Recognition of a DUF190 domain-containing protein by an antibody Fv

The site on this DUF190 domain-containing protein poses a problem of mixed chemistry. It is largely helical, and its alanines, leucines and a phenylalanine lie among lysines, glutamates and an arginine. An antibody must cover the nonpolar surface while leaving each charged group either a partner or access to water. All structures and outcomes here come from a structural model and are plausible predictions that no measurement has verified.

Target sequence: MRVSLLVFRLPSGTPNAEVGKFVKKLYGQATSSWGGKYTYRRPGLLDGVPHRKLLRGVVIVQRKDLAKVLAFLGEWKALVEVREIRPTVEDLQFLEKEPSAHGGGW

Starting Fv: VH: EVQLVQSGAEVKKPGSSVKVSCKASGYTFRNYVISWVRQAPGQGLEWMGVIIIKYDTTNYAQKFQGRVTITADESTSTAYMELSSLRSEDTAVYYCARGGGPTGFNPLYWGQGTLVTVSS VL: NFMLTQPHSVSESPGKTVTISCTRSSGSITDDTVQWYQQRPGSAPTTVIYENSKRFSGVPDRFSGSIDSSSNSASLTISGLKTEDEADYYCQSLDSDTFSLVFGGGTKLTVL

Predicted structure:
């Protein structure tokens, strides 16, 4: 399994509202309805991609999924660095886990 | 000046393959994606796939998965699109298009196009 | 997994203003940027509008792009029409689910 590390951020000066939208679309968000009686999660891009989030802006994915994550980051004009890494056993456990059926499924 | 210059028109028989080249100049080749888009006679634009040259990774439209291969040669600043198992409905003008950055897919600059005619 | 729908053709007289619509079938038009391309007969496409509303280099300021979230559509507006504006016009957006470029069907602009 080839594994890629992505390190990324939005450009300096990106408005806070746009940063919030980016984070929600990438990582997903918890939402609620009926005054907080019901909670559910709106999935982000990474919910449909086998990945491990190490830190905000630091994610590992399989190389075969790299293009789709890069396309998303490019749409937001993110500054990105990519490295191929030797995964740990723990990294492989995250990457072999089936992604949620929502964001990446069809 | 950004330029994308494509190889010349080709006539092919059904079942064969074609490889179209796209030579880039006027910018740092590896810093921008190259997409391939085709247009059948009298029809609209159809995306085939993209290469992210900086990271040597591709994404193909599902329709062309298994028949298309997109590559790049950084030493010649040239991208290639190869389409195999040609049929008459593959007759089209094939365009290369450069995006806005290392991972920005949306086309900004276009090649002049390459007519590929598939006939028996 | 969405389509971009454009009118098949539009026409208008020289000096007048035309608007070409581009309606997104599912998801929000604001989810992904919209670009516009001009294609004159026998020529390659050229970029007119990028990032929803920015004019590409060399494009006259009589070309403008806009987004209307209430109708889930983008628009290309060409004021002061000239006969040289007669062309096919395509909108385009990125499908965030498949990371594929989606083009509208194209609109033939005739300047009478």
């Amino acid at each position: 399994m080839r594994v890629s590390l992505l390190v990324f951020r939005l450009p300096s000066g990106t408005p806070n509202a746009e940063v919030g939208k980016f984070v929600k679309k990438l990582y997903g968000q918890a939402t609620s309805s009926w005054g907080g009686k019901y909670t559910y999660r709106r999935p982000g891009l990474l919910d449909g991609v086998p990945h491990r989030k190490l830190l905000r802006g630091v994610v590992i994915v399989q190389r075969k999924d790299l293009a789709k994550v890069l396309a998303f980051l490019g749409e937001w004009k993110a500054l990105v660095e990519v490295r191929e890494i030797r995964p740990t056993v723990e990294d492989l456990q995250f990457l072999e886990k089936e992604p949620s059926a929502h964001g990446g499924g069809w | 000046e950004v330029q994308l210059v494509q190889s010349g028109a080709e006539v092919k028989k059904p079942g064969s393959s074609v490889k179209v080249s796209c030579k880039a100049s006027g910018y740092t080749f590896r810093n921008y994606v190259i997409s391939w888009v085709r247009q059948a006679p009298g029809q609209g634009l159809e995306w085939m796939g993209v290469i992210i040259i900086k990271y040597d990774t591709t994404n193909y439209a599902q329709k062309f998965q298994g028949r298309v291969t997109i590559t790049a040669d950084e030493s010649t600043s040239t991208a290639y699109m190869e389409l195999s198992s040609l049929r008459s409905e593959d007759t089209a003008v094939y365009y290369c298009a450069r995006g806005g950055g290392p991972t920005g897919f949306n086309p900004l600059y276009w090649g002049q196009g390459t007519l590929v005619t598939v006939s028996s | 997994n969405f389509m971009l729908t454009q009118p098949h053709s539009v026409s208008e007289s020289p000096g007048k203003t035309v608007t070409i619509s581009c309606t997104r079938s599912s998801g929000s038009i604001t989810d992904d940027t919209v670009q516009w391309y001009q294609q004159r007969p026998g020529s390659a496409p050229t970029t007119v509008i990028y990032e929803n509303s920015k004019r590409f280099s060399g494009v006259p300021d009589r070309f403008s792009g806009s987004i209307d979230s209430s109708s889930n559509s983008a628009s290309l507006t060409i004021s002061g029409l000239k006969t040289e504006d007669e062309a096919d016009y395509y909108c385009q957006s990125l499908d965030s689910d498949t990371f594929s470029l989606v083009f509208g069907g194209g609109t033939k602009l005739t300047v009478l």

Numbering is sequential along each chain and follows no antibody scheme. Antibody residues are always marked heavy or light, and unmarked residues belong to the target. Each mutant is made from the best design so far, the incumbent, and compared with it.

1. Heavy T57V in CDR-H2 and light S96F in CDR-L3 together score above the starting design, and both are carried forward. Heavy T57 lies against target L66 and A67, whereas the valine keeps only A67. Light S96 merely grazes L45, but the phenylalanine covers L45, A71 and F72. Meanwhile light F99 gives up L45 and F72, and light L94 leaves E75. An aromatic ring over a nonpolar patch is a plausible source of the gain, though the two substitutions cannot be judged separately.

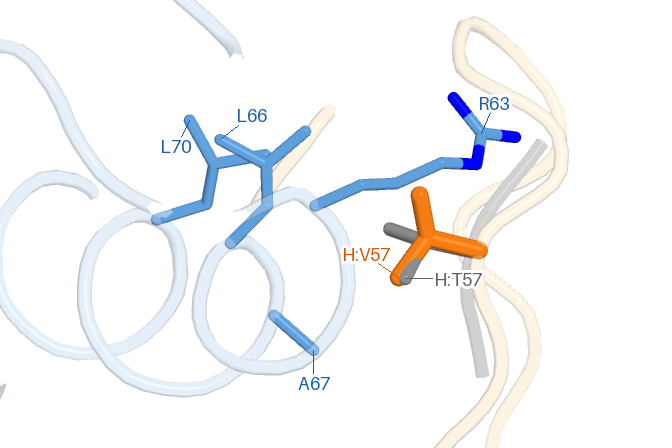
Heavy T57V with target R63, L66, A67 and L70, showing the old side chain in gray, the new one in orange and the target residues in blue. Each close-up shows one of several predicted models, with close polar atoms joined by dashes; the description keeps to bonds found in a majority of the models.

2. Heavy D56W in CDR-H2 scores level with the incumbent and is not kept. Aspartate and tryptophan both hydrogen-bond to target R63 through their backbone, which probably explains why such different side chains are interchangeable.

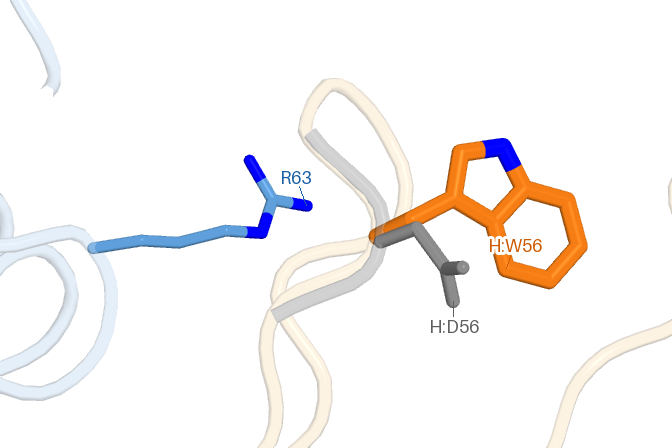
Heavy D56W beside target R63.

3. With light F99D in CDR-L3, the modelled interface deteriorates sharply, and the incumbent stands. The phenylalanine rests against target K68, while the aspartate cannot be placed reliably. A carboxylate near a lysine might seem attractive, but much of a lysine side chain is hydrocarbon, and stripping water from a charge is costly. Without a dependable structure, that explanation remains conjecture.

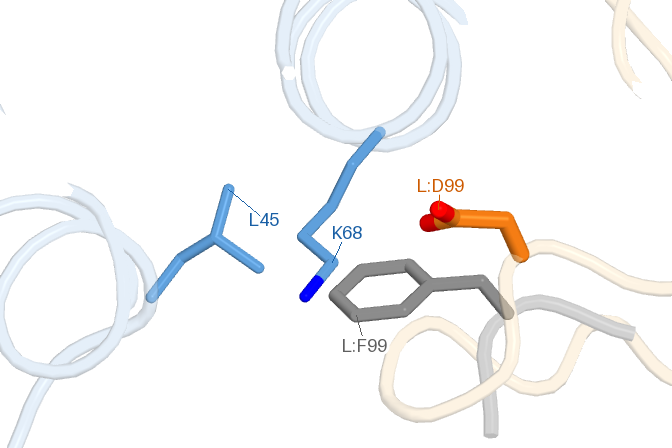
Light F99D with target L45 and K68.

4. Heavy I52V in CDR-H2 is expected to help greatly, and this mutant becomes the incumbent. The isoleucine presses on target A67 and L70, which the valine, one carbon smaller, only brushes. Around it, heavy Y55 gains contact with L66, heavy V57 with R63 and heavy F105 with A67, although heavy T103 loses its hydrogen bond to the L70 backbone. The larger residue may act as a wedge, holding its neighbours away from the helix.

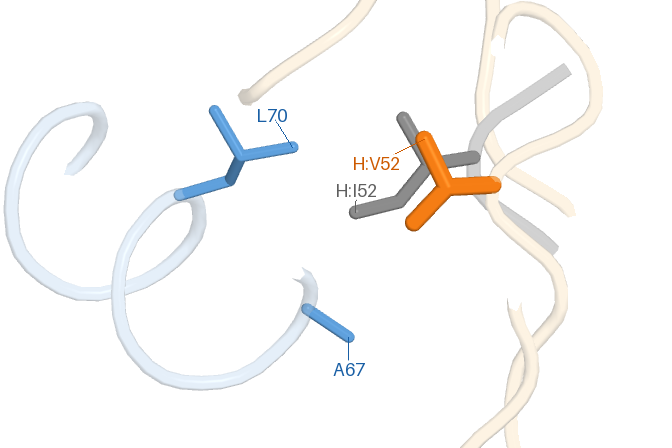
Heavy I52V with target A67 and L70.

5. The modelled interface improves with light F99A, which is carried forward. In the incumbent the ring touches target A67, K68 and A71, and alanine retains A67 and K68. Heavy Y55 gains a hydrogen bond to the backbone of V80, heavy T103 gains one to that of G74, and heavy N59 meets A67. In exchange, heavy Y55 leaves L66 and L70, and heavy V57 leaves R63. Since aspartate fares so differently here, the benefit seems to lie in removing bulk without adding charge, allowing the loops to resettle.

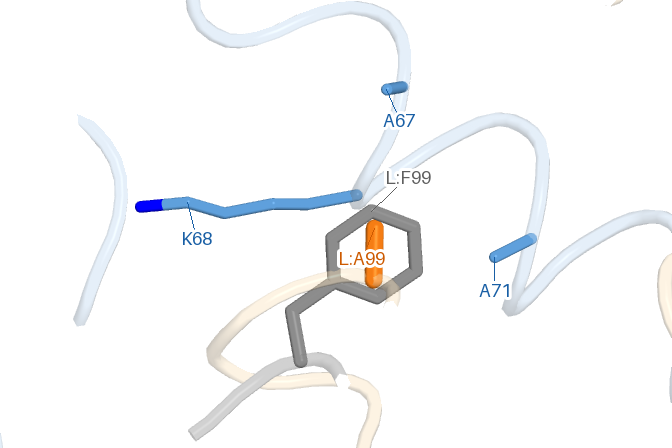
Light F99A with target A67, K68 and A71.

6. Light F96L in CDR-L3 makes no appreciable difference, so phenylalanine stays. Leucine keeps target A71 and F72 but loses E75, which light L94 picks up amid several other shifts in the contacts. A sizeable aliphatic group apparently covers this patch about as well as an aromatic one.

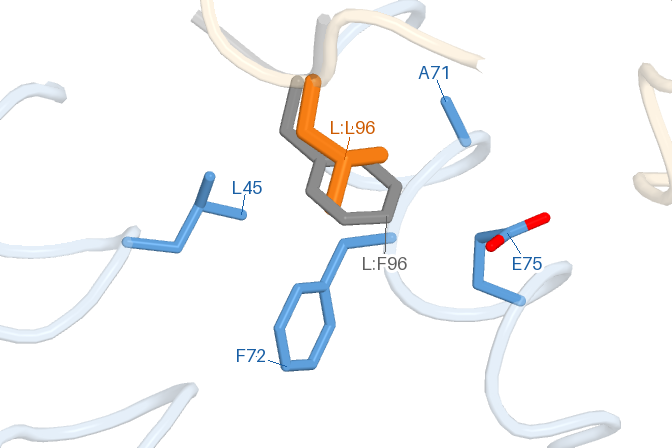
Light F96L with target L45, A71, F72 and E75.

7. Heavy G100A in CDR-H3 scores on a par with the incumbent and is set aside. Neither residue has a lasting contact with the target. Elsewhere, heavy T103 gains a hydrogen bond to the L70 backbone and light D31 a salt bridge to K25, with no evident net benefit.

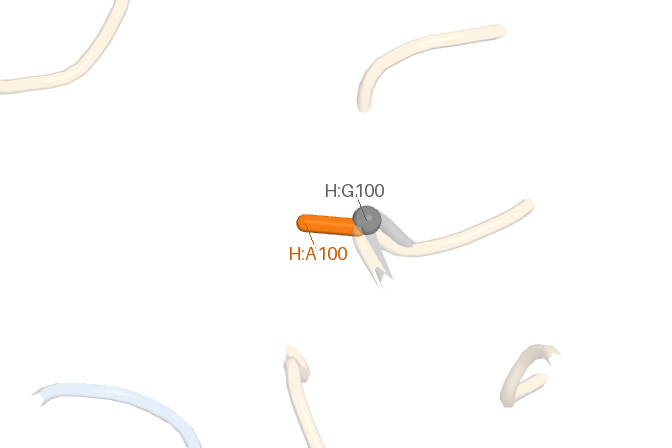
Heavy G100A, with no target residue near enough to be drawn.

8. Heavy F105Y in CDR-H3 is expected neither to help nor to hurt, and the incumbent remains. Both rings sit on target A71. Tyrosine adds a hydrogen bond to the A67 backbone, and the backbone of light D97 gains one to K68. A hydroxyl must give up water to bond at an interface, so the exchange may simply break even.

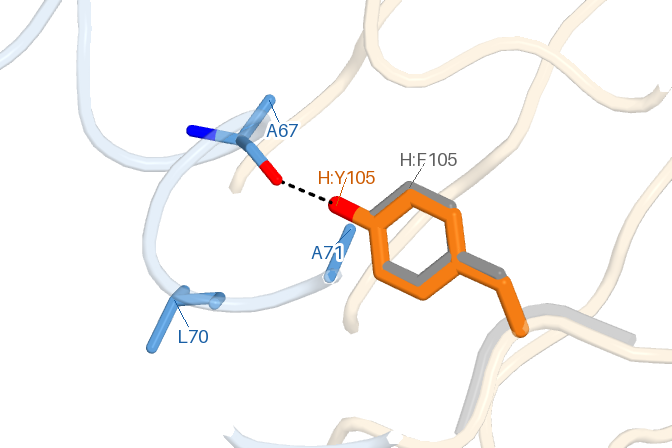
Heavy F105Y with target A67, L70 and A71.

9. Light T33H in CDR-L1 scores about the same as the incumbent and is not adopted. Threonine lies against target E75 and hydrogen-bonds to it through both backbone and side chain. Histidine preserves all but the side-chain bond, and light D31 pairs with K25. Either the lost bond is worth little or the salt bridge offsets it.

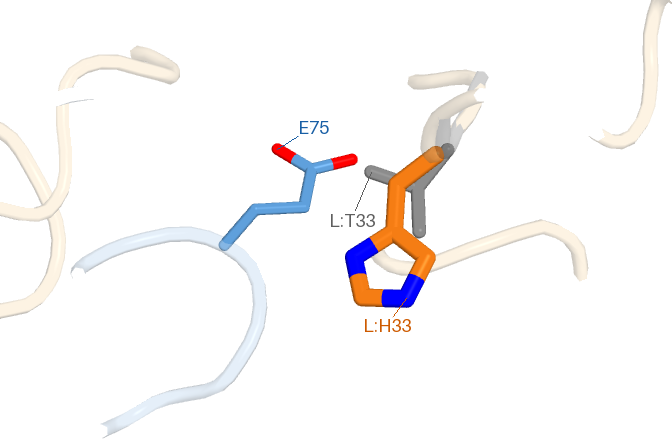
Light T33H beside target E75.

10. Heavy F105V scores below the incumbent and is dropped. Valine still touches target A71, but light A99 loses A67. New links from heavy T103 to the L70 backbone and from light D31 to K25 do not make up the difference. As phenylalanine and tyrosine perform alike, a broad ring probably covers the small alanine more fully than a short, branched side chain can.

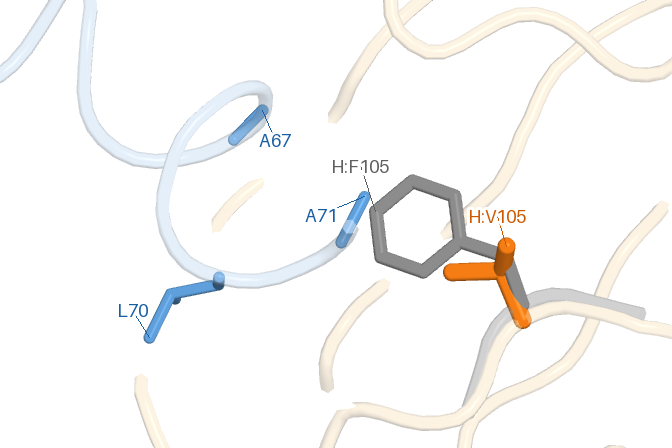
Heavy F105V with target A67, L70 and A71.

11. With light D97N in CDR-L3 the modelled interface holds steady, and aspartate is retained. The acid scarcely reaches target K68, and the amide only skims K68 and G103. A charge so loosely engaged appears to contribute little.

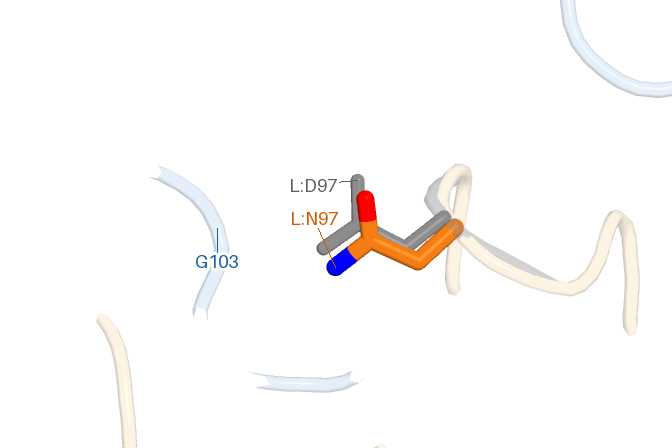
Light D97N near target G103.

12. Heavy T103V in CDR-H3, combined with light L94E in CDR-L3, is expected to hurt, and neither is kept. Valine lies against target L70 and G74 but lacks the hydroxyl that bonds threonine to the G74 backbone. Light L94 rests on A71, whereas the glutamate loses that contact and brings a negative charge close to E75. Light D31 also gains its bridge to K25. Repulsion and lost nonpolar cover are reasonable suspects, but this pair does not isolate the cause.

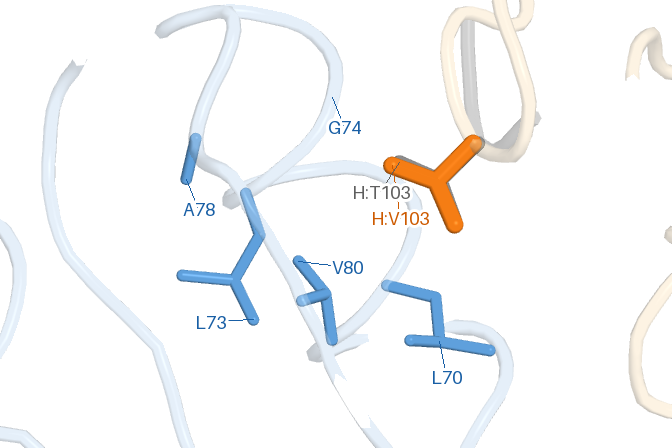
Heavy T103V with target L70, L73, G74, A78 and V80.

13. Light T33N scores neither above nor below the incumbent, which stays in place. Asparagine reproduces the threonine's contacts with target E75, including the backbone and side-chain hydrogen bonds, and light D31 again meets K25. One small, neutral hydrogen-bond donor seems able to stand in for another.

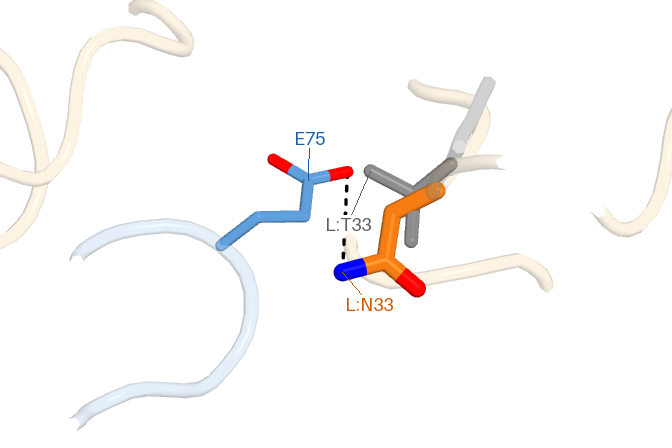
Light T33N beside target E75.

14. Light D97E has little predicted effect and is passed over. Despite its extra length, glutamate makes the same glancing contact with target K68 as aspartate and forms no salt bridge. Light D32 comes against E75, adding contact but also bringing like charges together.

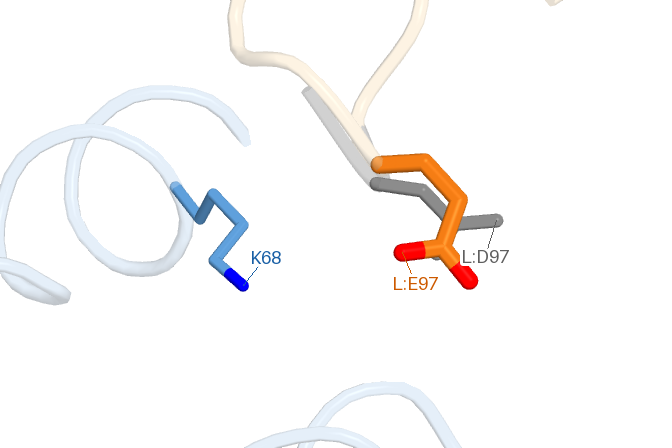
Light D97E near target K68.

15. Light K54G in CDR-L2 leaves the modelled interface about as good as before, so lysine remains. The lysine sits near target K77, another positive charge, while glycine makes no persistent contact. The bridge from light D31 to K25 also appears. Any repulsion between the two flexible lysines is presumably weak, perhaps because water screens it.

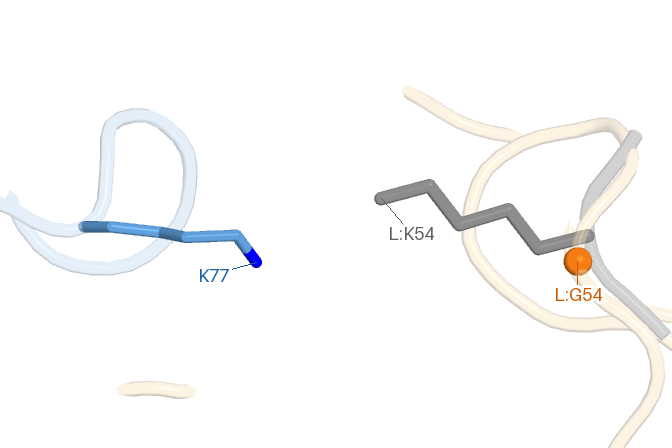
Light K54G near target K77.

16. Heavy T103I roughly ties with the incumbent and does not replace it. Threonine touches target L70 and bonds to the G74 backbone, while isoleucine trades that bond for wider contact across L70, L73, G74 and V80. Light D32 also approaches the like charge of E75. Added nonpolar contact may balance these costs, and the hydroxyl is evidently not indispensable in the model.

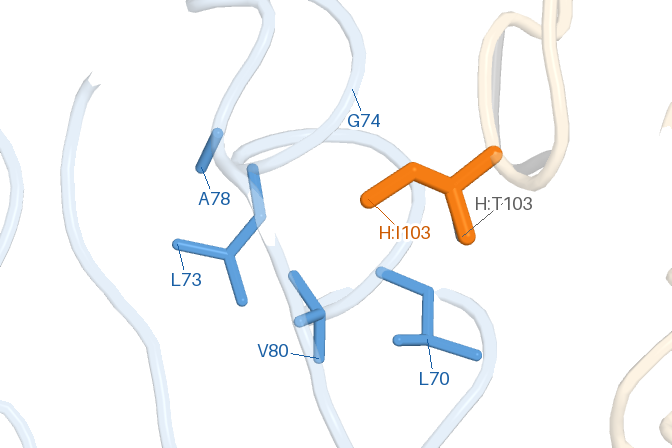
Heavy T103I with target L70, L73, G74, A78 and V80.

17. Heavy D56N is expected to be neutral, and the incumbent is unchanged. The backbone hydrogen bond to target R63 persists, and light D31 pairs with K25. As with tryptophan, removing the negative charge carries no apparent penalty, consistent with a position that works through its main chain.

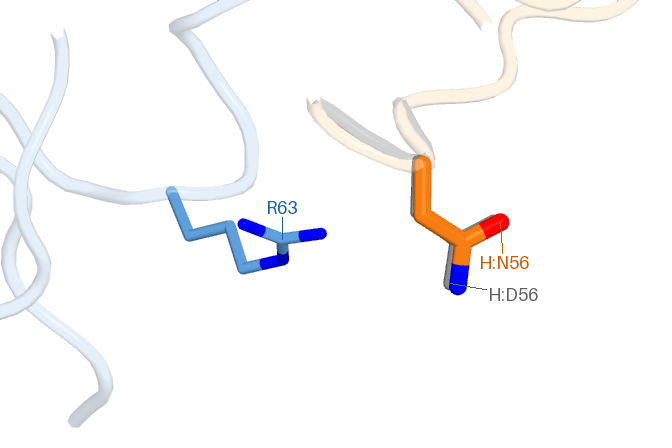
Heavy D56N beside target R63.

The best design overall is mutant 5, which carries heavy I52V and T57V with light S96F and F99A. It scores far above the starting design, and its interface is predicted with confidence.

Final Fv: VH: EVQLVQSGAEVKKPGSSVKVSCKASGYTFRNYVISWVRQAPGQGLEWMGVIVIKYDVTNYAQKFQGRVTITADESTSTAYMELSSLRSEDTAVYYCARGGGPTGFNPLYWGQGTLVTVSS VL: NFMLTQPHSVSESPGKTVTISCTRSSGSITDDTVQWYQQRPGSAPTTVIYENSKRFSGVPDRFSGSIDSSSNSASLTISGLKTEDEADYYCQSLDFDTASLVFGGGTKLTVL

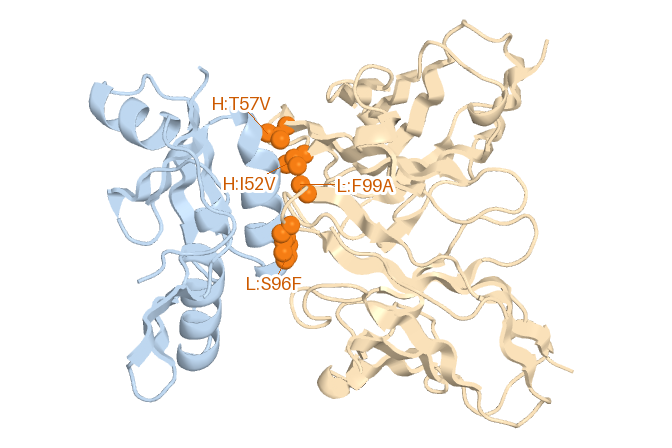
The whole final complex, with the target in pale blue, the antibody in pale orange and the side chains that differ from the start as orange spheres.

For this target, the predictions favor well-fitted nonpolar cover along the helix from L66 to F72. Heavy V57, heavy N59 and light A99 gather around A67, while heavy F105, light L94 and light F96 surround A71. The preferred size varies by position: an aromatic ring at heavy 105, phenylalanine or leucine at light 96, but the smaller valine at heavy 52 and alanine at light 99. Heavy 103 can meet L70 and G74 with either threonine or isoleucine.

Polar contacts frame this patch. The backbones of heavy Y55 and heavy D56 engage R63, and heavy Y55 also bonds to the V80 backbone and rests on V82. Heavy N106 and light T33 offer neutral hydrogen-bond donors to E75, and light E51 pairs with K77. Heavy 56 and 100 and light 33, 54 and 97 tolerate the alternatives tried, and the intermittent salt bridge to K25 brings no clear advantage. The predictions argue against excess bulk facing A67, a short side chain at heavy 105, aspartate at light 99 and, less certainly, an acid at light 94 beside E75.